# Side-chain changes in a minibinder against Aspergillus nuclease S1

An aspartate in a helix of Aspergillus nuclease S1 marked the binding site: its backbone formed hydrogen bonds with the start of the second helix of a 67-residue minibinder. All structures and binding effects described here came from computation rather than experiment.

Target sequence: MFLAHFMGDIHQPLHVSFADDEGGNSIIVHWYRRKSNLHHVWDVSIIETAMKDFYGNDLVTMIEAIGHNITNAWSDQVPGWESCNGSTATCVDGYASESINLACNYAYKDVDQGATLEDDYFLSRLPIIERRIAQGGVRLAALLNRIFDTQKRSIM

Starting binder sequence: DLLEALQEALEEVKDKAKDKLKKEKDDDDDDDDDDDDDDDDDLDLFEYFLMIVALQILIYDYKRANA

A model of the two together, with the target as the first chain:
Amino acid sequence: MFLAHFMGDIHQPLHVSFADDEGGNSIIVHWYRRKSNLHHVWDVSIIETAMKDFYGNDLVTMIEAIGHNITNAWSDQVPGWESCNGSTATCVDGYASESINLACNYAYKDVDQGATLEDDYFLSRLPIIERRIAQGGVRLAALLNRIFDTQKRSIM
Amino acid sequence: DLLEALQEALEEVKDKAKDKLKKEKDDDDDDDDDDDDDDDDDLDLFEYFLMIVALQILIYDYKRANA
């Protein structure tokens, strides 16, 4: 469970952002009409709204769409996502750099204290979240497969 | 059996994600932040979705390796 939590953390752009605003927790926003903070928007609200608007309020439908993209729209990129040329720690540095760039270019961009985030923000950031979920899931599965394979061999 | 364990974990994570979504709807009114202590995992929805994707990949990999 904690390995999955770690991979989730490194792939959520605001979990690796600078600590001055607690990953956006201190940035108060309105998600449409609901008072929230920027951190919660990236943890929950974009996904929830996407499910309601595009996936029939059904978690399985949204997950299947992401899985479809992994095998179709993103299939050429998946080998690159899975590649790790050095230690796990070296690859994690790359994952963190990706998240820092996304935080700067998307999560924090055009967001002022007290902003109301609606369709424009939602529609431009949703693809980022879906892609990071896919990348993180692919990378977590690859890491776990390596661990399982190593454990089998060490028993011999 | 590893396949059964992976399938059980997948269903558990899906259930936790659905509970998180229900909790978000019921807490529209951010009124009381009273120590909801002894709670379930407090993972965010992003992490649950990431775990579900990973588990589905692991299950498919296992089935192909053992088919």
């Amino acid at each position: 469970m904690f390995l999955a939590h770690f991979m989730g953390d490194i792939h959520q752009p605001l979990h690796v952002s600078f600590a001055d605003d607690e990953g956006g927790n201190s940035i108060i926003v309105h998600w449409y009409r609901r008072k929230s903070n920027l951190h919660h928007v990236w943890d929950v609200s974009i996904i929830e709204t996407a499910m309601k608007d595009f996936y029939g309020n059904d978690l399985v439908t949204m997950i299947e769409a992401i899985g479809h993209n992994i095998t179709n729209a993103w299939s050429d990129q998946v080998p690159g996502w899975e590649s790790c040329n050095g230690s796990t720690a070296t690859c994690v540095d790359g994952y963190a750099s990706e998240s820092i760039n996304l935080a700067c270019n998307y999560a924090y961009k055009d967001v002022d204290q007290g902003a109301t985030l609606e369709d424009d923000y939602f529609l431009s950031r949703l693809p980022i979240i879906e892609r990071r979920i896919a990348q993180g899931g692919v990378r977590l599965a690859a890491l776990l497969n390596r661990i399982f394979d190593t454990q089998k061999r060490s028993i011999m | 059996d590893l396949l059964e364990a992976l399938q059980e974990a997948l269903e558990e994570v899906k259930d936790k994600a659905k509970d998180k979504l229900k909790k978000e709807k019921d807490d529209d009114d951010d009124d009381d932040d009273d120590d909801d202590d002894d709670d379930d995992d407090d993972l965010d929805l992003f992490e649950y979705f990431l775990m579900i994707v990973a588990l589905q990949i692991l299950i498919y990999d296992y089935k192909r390796a053992n088919a």

Each mutant was compared with the parent sequence, the best design up to that point. Positions refer to the binder, and residues such as D43 belong to the target unless marked otherwise.

## 1. Positions 25, 35, 43 and 44

The changes were K to R at position 25, D to G at 35, L to K at 43 and D to S at 44. The lysine had grazed E48, K52 and N57, the leucine had touched H5, and the aspartate at 44 had lain against D43; position 35 had no steady partner. The mutant outperformed the starting design in silico and became the parent sequence. The arginine formed a salt bridge with E48 and a hydrogen bond with N57, while the serine kept the D43 contact without the like charge. Both effects plausibly helped.

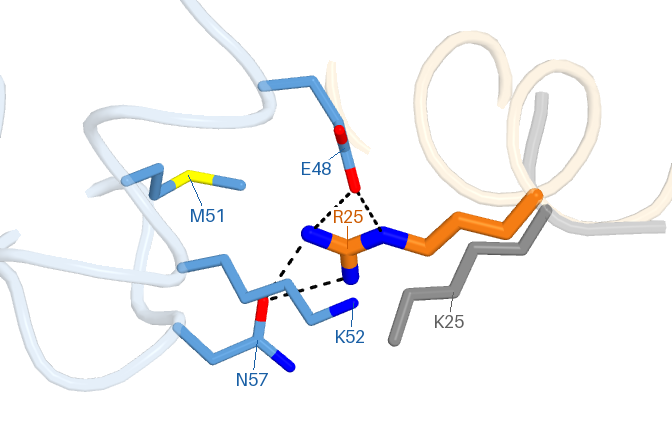
K to R at position 25 near target E48, K52 and N57, with the old side chain gray, the new one orange and target residues blue. Dashes in these pictures mark polar contacts in a single prediction; the text follows the consensus of the predictions, so the two can differ.

## 2. Positions 2, 17 and 57

This mutant combined L to Q at position 2, A to R at 17 and I to L at 57. The old residues had met F148, L59 (barely), and V138 and A141, respectively. It was predicted to be strongly deleterious. No reliable pose emerged, so contacts could not explain the result.

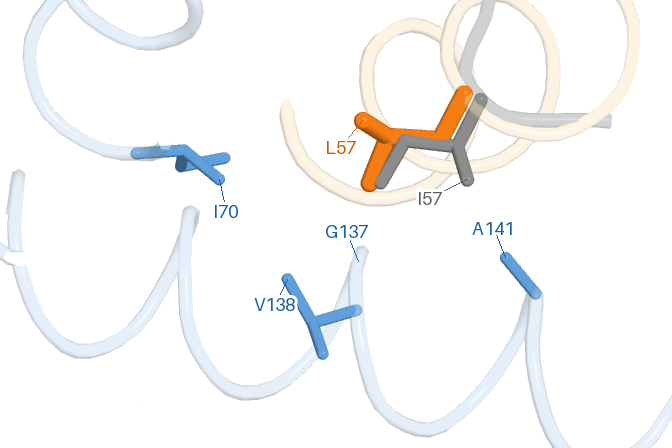
I to L at position 57, with target V138 and A141.

## 3. Positions 21, 28 and 60

L to I at position 21, in the first helix, accompanied D to A at 28 and Y to R at 60. Only the leucine had steady partners, E48 and M51. The combination was computed to be favorable and became the parent sequence. The isoleucine retained M51, the alanine rested on R34 and the arginine brushed T71. Added packing may have helped, but no change was isolated.

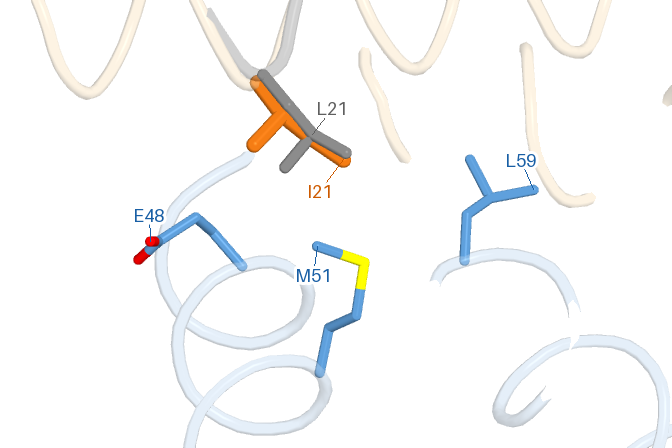
L to I at position 21, with target E48, M51 and L59.

## 4. Positions 47 and 49

The second helix received E to Y at position 47 and F to V at 49. The glutamate had hydrogen-bonded to H5 near the like-charged D9, and the phenylalanine had lain among I47, L59, M62, I63 and I133. The pair was predicted to be neutral. The tyrosine packed against H5 and the valine reached only I63 and I133, suggesting that a smaller hydrophobic residue could suffice at 49.

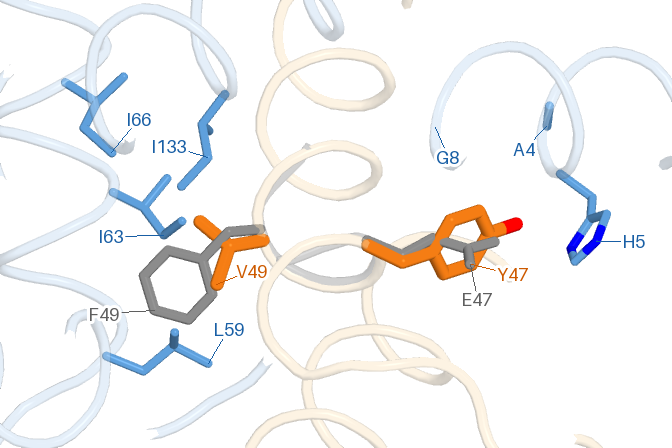
F to V at 49 and E to Y at 47, with target H5, I63 and I133.

## 5. Positions 21, 45, 49 and 61

The changes were I to V at position 21, L to Y at 45, F to H at 49 and D to S at 61. The isoleucine had touched M51, the leucine V44, I47 and E48, and the phenylalanine its hydrophobic pocket; the aspartate had bonded to N145. The mutant was far inferior by the score. The histidine kept all five pocket contacts, perhaps at the cost of burying polar atoms. The tyrosine added M51, but the valine loosened, the N145 bond vanished and binder E24 lost its bonds to R34 and H40.

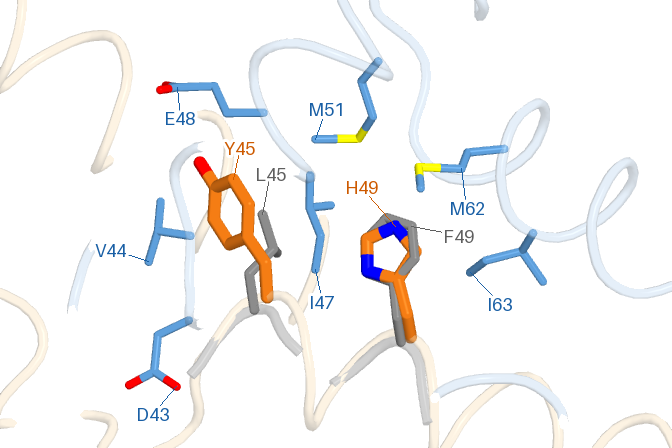
F to H at 49 and L to Y at 45, with target V44, I47, M51 and I63.

## 6. Positions 14, 47 and 57

K to I at position 14, which had grazed L59 and V60, joined E to Q at 47, beside H5, and I to V at 57, on V138 and A141. Performance in silico was about level with the parent sequence. The glutamine exchanged H5 for a hydrogen bond to D9, and the valine kept only A141. Relieving the like charge brought no evident net gain.

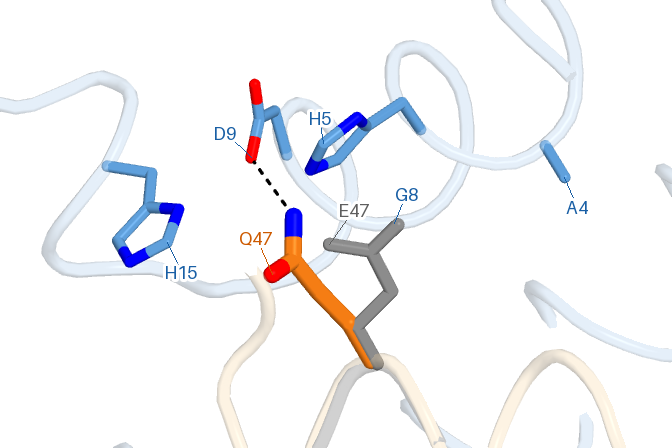
E to Q at position 47, with target H5, G8 and D9.

## 7. Positions 28, 47 and 49

This mutant carried A to R at position 28, E to F at 47 and F to M at 49, where the old residues had contacted R34, H5 and the pocket around I63, respectively. The computed effect was negligible. Methionine, flexible and nonpolar, preserved the pocket contacts and added M51, while the new phenylalanine lay on A4 and H5. The arginine's salt bridge with E48 may have been offset by repulsion from R34.

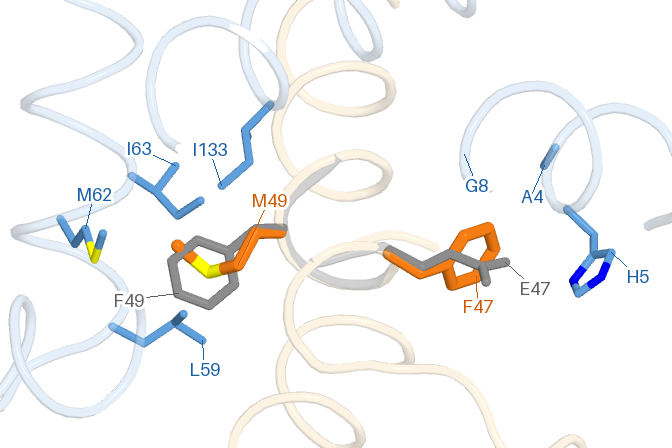
F to M at 49 and E to F at 47, with target A4, H5, M62 and I63.

## 8. Positions 27 and 47

D to K at position 27 replaced a residue that had skimmed R34, and E to G at 47 removed the side chain bonded to H5. Together they were predicted to be neutral. Neither new residue held a steady contact, implying that the glutamate contributed little on balance.

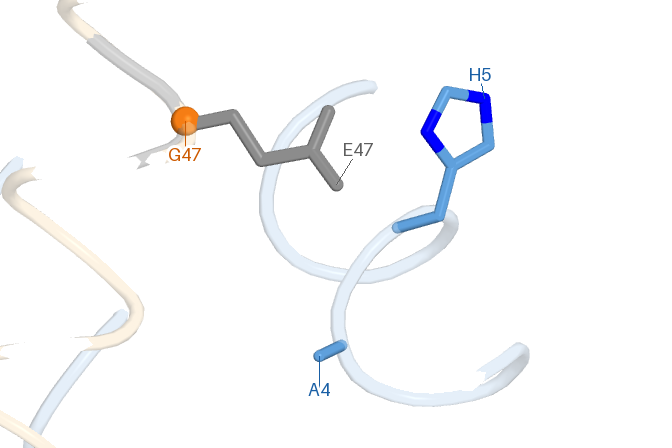
E to G at position 47, with target A4 and H5.

## 9. Positions 47 and 54

E to H at position 47, next to H5 and D9, was paired with A to I at 54, which had sat against G137 and L140. The mutant underperformed in silico. The histidine bonded to D9 and the isoleucine reached A4, but binder L50 lost G137 and L140. Given the tolerance at 47, crowding by the branched isoleucine seemed the likelier cause.

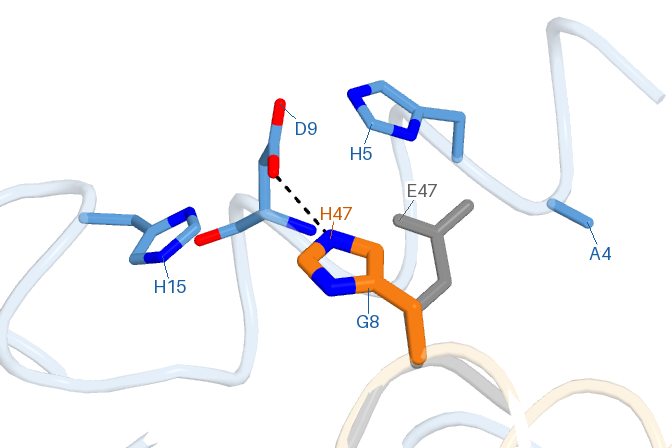
E to H at position 47, with target H5, G8 and D9.

## 10. Positions 17, 25 and 46

The changes were A to L at position 17, R to K at 25 and F to M at 46. The alanine had grazed L59, the arginine had engaged E48 and N57, and the phenylalanine had contacted H11, Q12, D43, I47, I129, R132 and I133. The set was computed to be unfavorable. Although the leucine packed on L59, the lysine lost E48, and position 46 lost I47, I129 and D43, backbone bond included. The broad ring probably filled this site better than methionine.

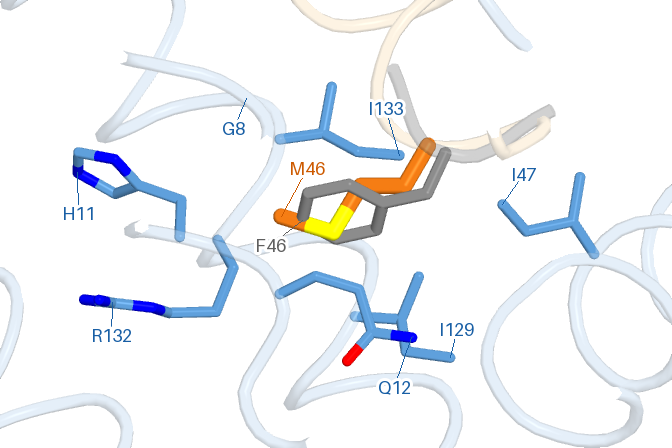
F to M at position 46, with target H11, I47, I129 and R132.

## 11. Positions 28, 54, 58 and 60

This mutant had A to G at position 28, A to E at 54, L to R at 58 and R to Y at 60. The old residues had touched R34, G137 and L140, A141 and L144, and faintly T71, in that order. It was neither superior nor inferior by the score. The glutamate and arginine both lay on A141 and L144, presumably using their aliphatic stems and leaving their charges exposed.

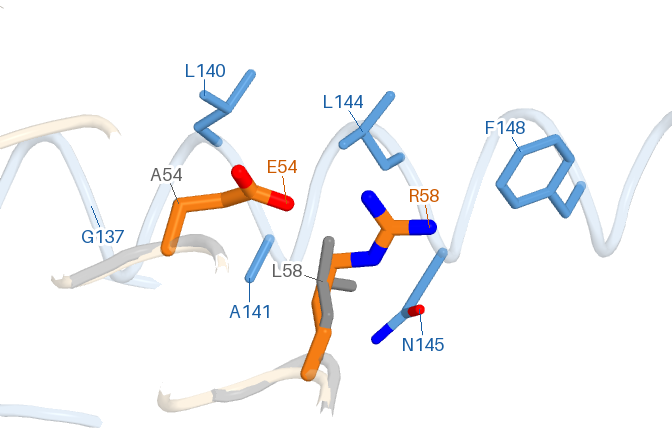
A to E at 54 and L to R at 58, with target L140, A141 and L144.

## 12. Positions 25 and 47

R to Q at position 25 replaced the partner of E48 and N57, and E to K at 47 reversed the charge beside H5 and D9. The prediction was essentially unchanged. The glutamine hydrogen-bonded to both E48 and N57, apparently standing in for arginine. The lysine formed a salt bridge with D9 without evident net benefit.

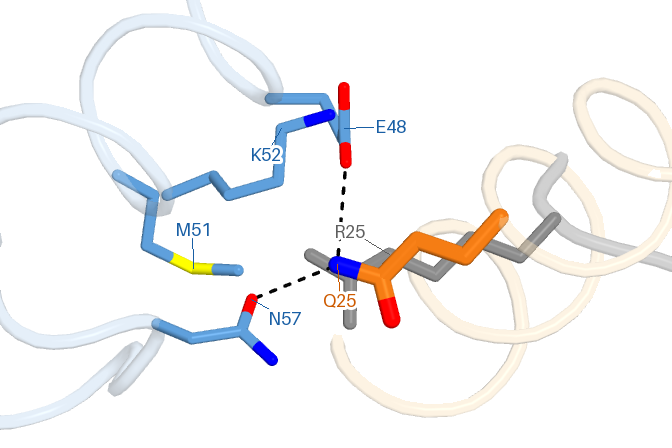
R to Q at position 25, with target E48 and N57.

## 13. Positions 14, 54 and 57

K to Q at position 14, at the fringe of L59 and V60, came with A to S at 54, on G137 and L140, and I to W at 57, on V138 and A141. In silico, the mutant matched the parent sequence. The serine bonded to the backbone of G137 and A141, and the tryptophan extended to I70, T71 and E82. Position 57 appeared to have room for bulk without rewarding it.

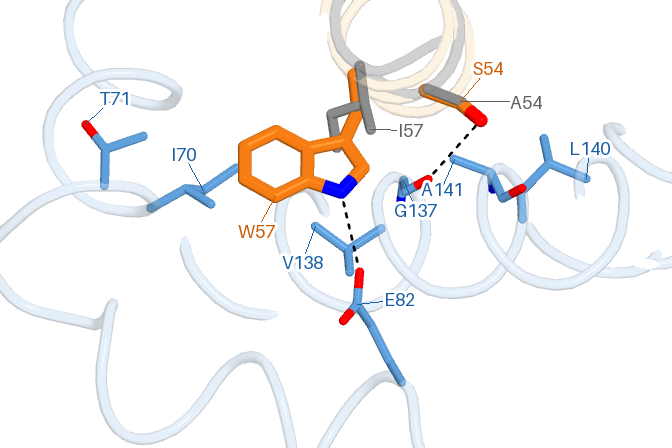
I to W at 57 and A to S at 54, with target I70, E82, G137 and A141.

## 14. Positions 44, 49 and 58

The changes were S to Y at position 44, F to I at 49 and L to I at 58. The serine had touched D43, the phenylalanine its five pocket residues, and the leucine A141 and L144. They were predicted to be deleterious. The tyrosine only skimmed D9 and D43, position 49 kept just I63 and I133, and position 58 added F148. Since valine had been tolerated at 49 with the same contacts, the tyrosine may have been responsible, as serine better suits the start of a helix.

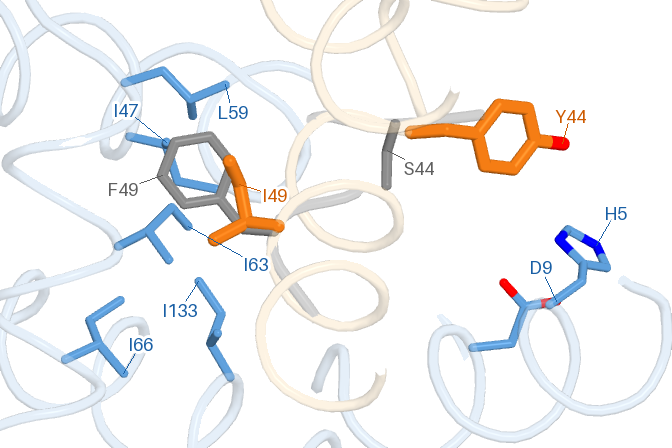
F to I at 49 and S to Y at 44, with target D9, I63 and I133.

## 15. Positions 24 and 45

E to K at position 24 was combined with L to K at 45. The glutamate had bonded to R34 and H40 and touched V44; the leucine had covered V44, I47 and E48. The mutant underperformed severely in silico. Position 24 lost all steady contacts, and binder R25 lost its bonds to E48 and N57. The lysine at 45 kept the old contacts but placed a charge by nonpolar residues. Either that or repulsion between position 24 and R34 could explain the decline.

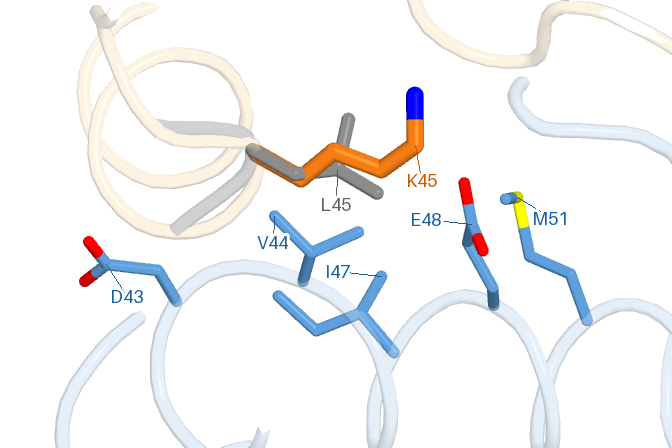
L to K at position 45, with target V44, I47 and E48.

## 16. Positions 13, 50 and 57

V to F at position 13, which had no steady partner, joined L to S at 50, on G136, G137 and L140, and I to Y at 57, on V138 and A141. The result was inferior by the score. The tyrosine kept its contacts and bonded to E82, while the serine bonded to the backbone of I133 and G137. Those bonds probably could not replace leucine's nonpolar cover over the glycines.

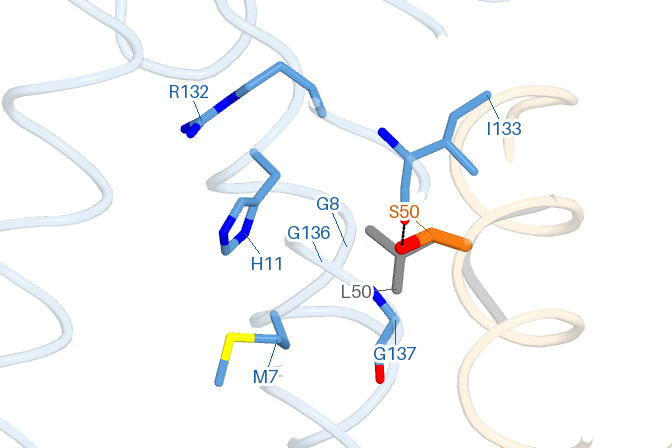
L to S at position 50, with target I133, G136 and G137.

## 17. Positions 32 and 34

The acidic loop received D to E at position 32 and D to L at 34, neither of which had held a steady contact. The pair was predicted to be beneficial and became the parent sequence. The leucine packed against R34 and S36 and made a backbone hydrogen bond with K35, probably fastening the loop to this target strand. The new glutamate stayed free, while binder E24 lost R34 and gained S45 and E48.

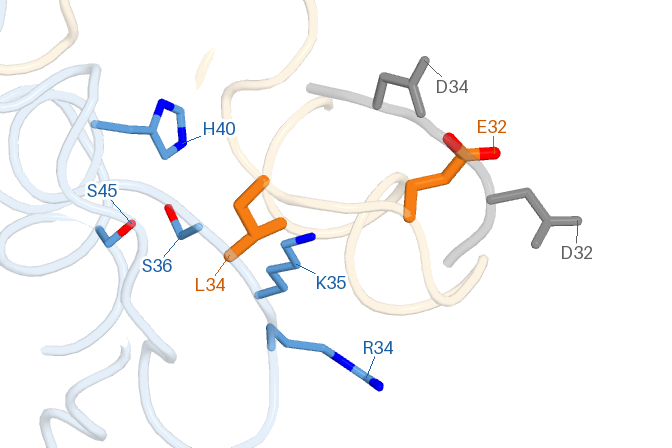
D to L at 34 and D to E at 32, with the old binder laid onto the new pose beside target R34, K35 and S36.

## 18. Positions 10, 19 and 49

The changes were L to K at position 10 and D to G at 19, both without steady partners, and F to A at 49, in the hydrophobic pocket. The mutant was computed to be unfavorable. Alanine reached only I133 and likely left the pocket underfilled, although the glycine may also have weakened the first helix.

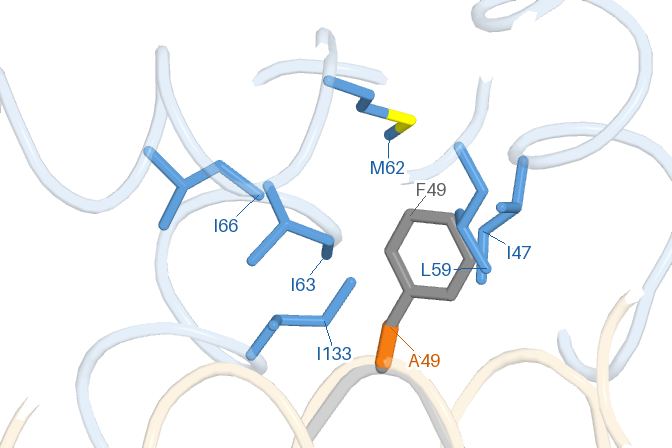
F to A at position 49, with target I47, L59, I63 and I133.

## Final design and preferences of the target

Mutant 17, which inherited the changes of mutants 1 and 3, was the best overall. It far outperformed the starting design in silico, and its interface was predicted with confidence.

Final binder sequence: DLLEALQEALEEVKDKAKDKIKKERDDADDDEDLGDDDDDDDKSLFEYFLMIVALQILIRDYKRANA

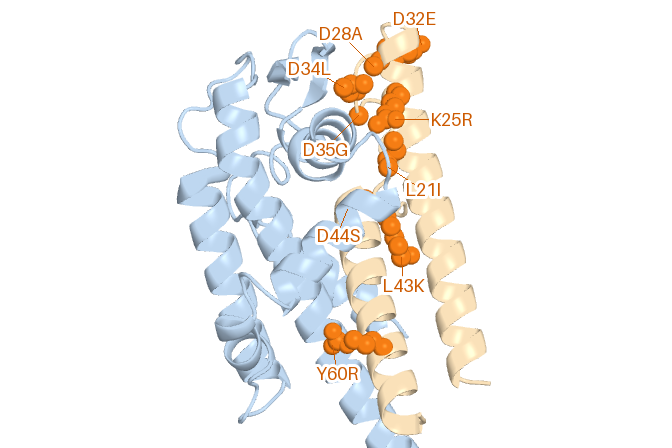
The final complex, with the target pale blue, the binder pale orange and side chains differing from the start as orange spheres.

Because changes came in groups, the preferences of single positions remained inferences. The predictions favored a hydrophobic core on the binder's second helix: leucine at 45 over V44 and I47, phenylalanine at 46 near I129 and R132, and leucine at 50 over G136 and G137. Position 49 accepted phenylalanine, methionine or valine against I63 and I133. Positions 47, 54, 57 and 58 each tolerated other residues, without gain.

Around this core, the predictions favored glutamate at 24 near H40, arginine or glutamine at 25 toward E48 and N57, serine at 44 beside D43, and leucine at 34 against the R34 to S36 strand. They argued against lysine at 24, tyrosine or lysine at 45, histidine or alanine at 49, serine at 50 and branched bulk at 54.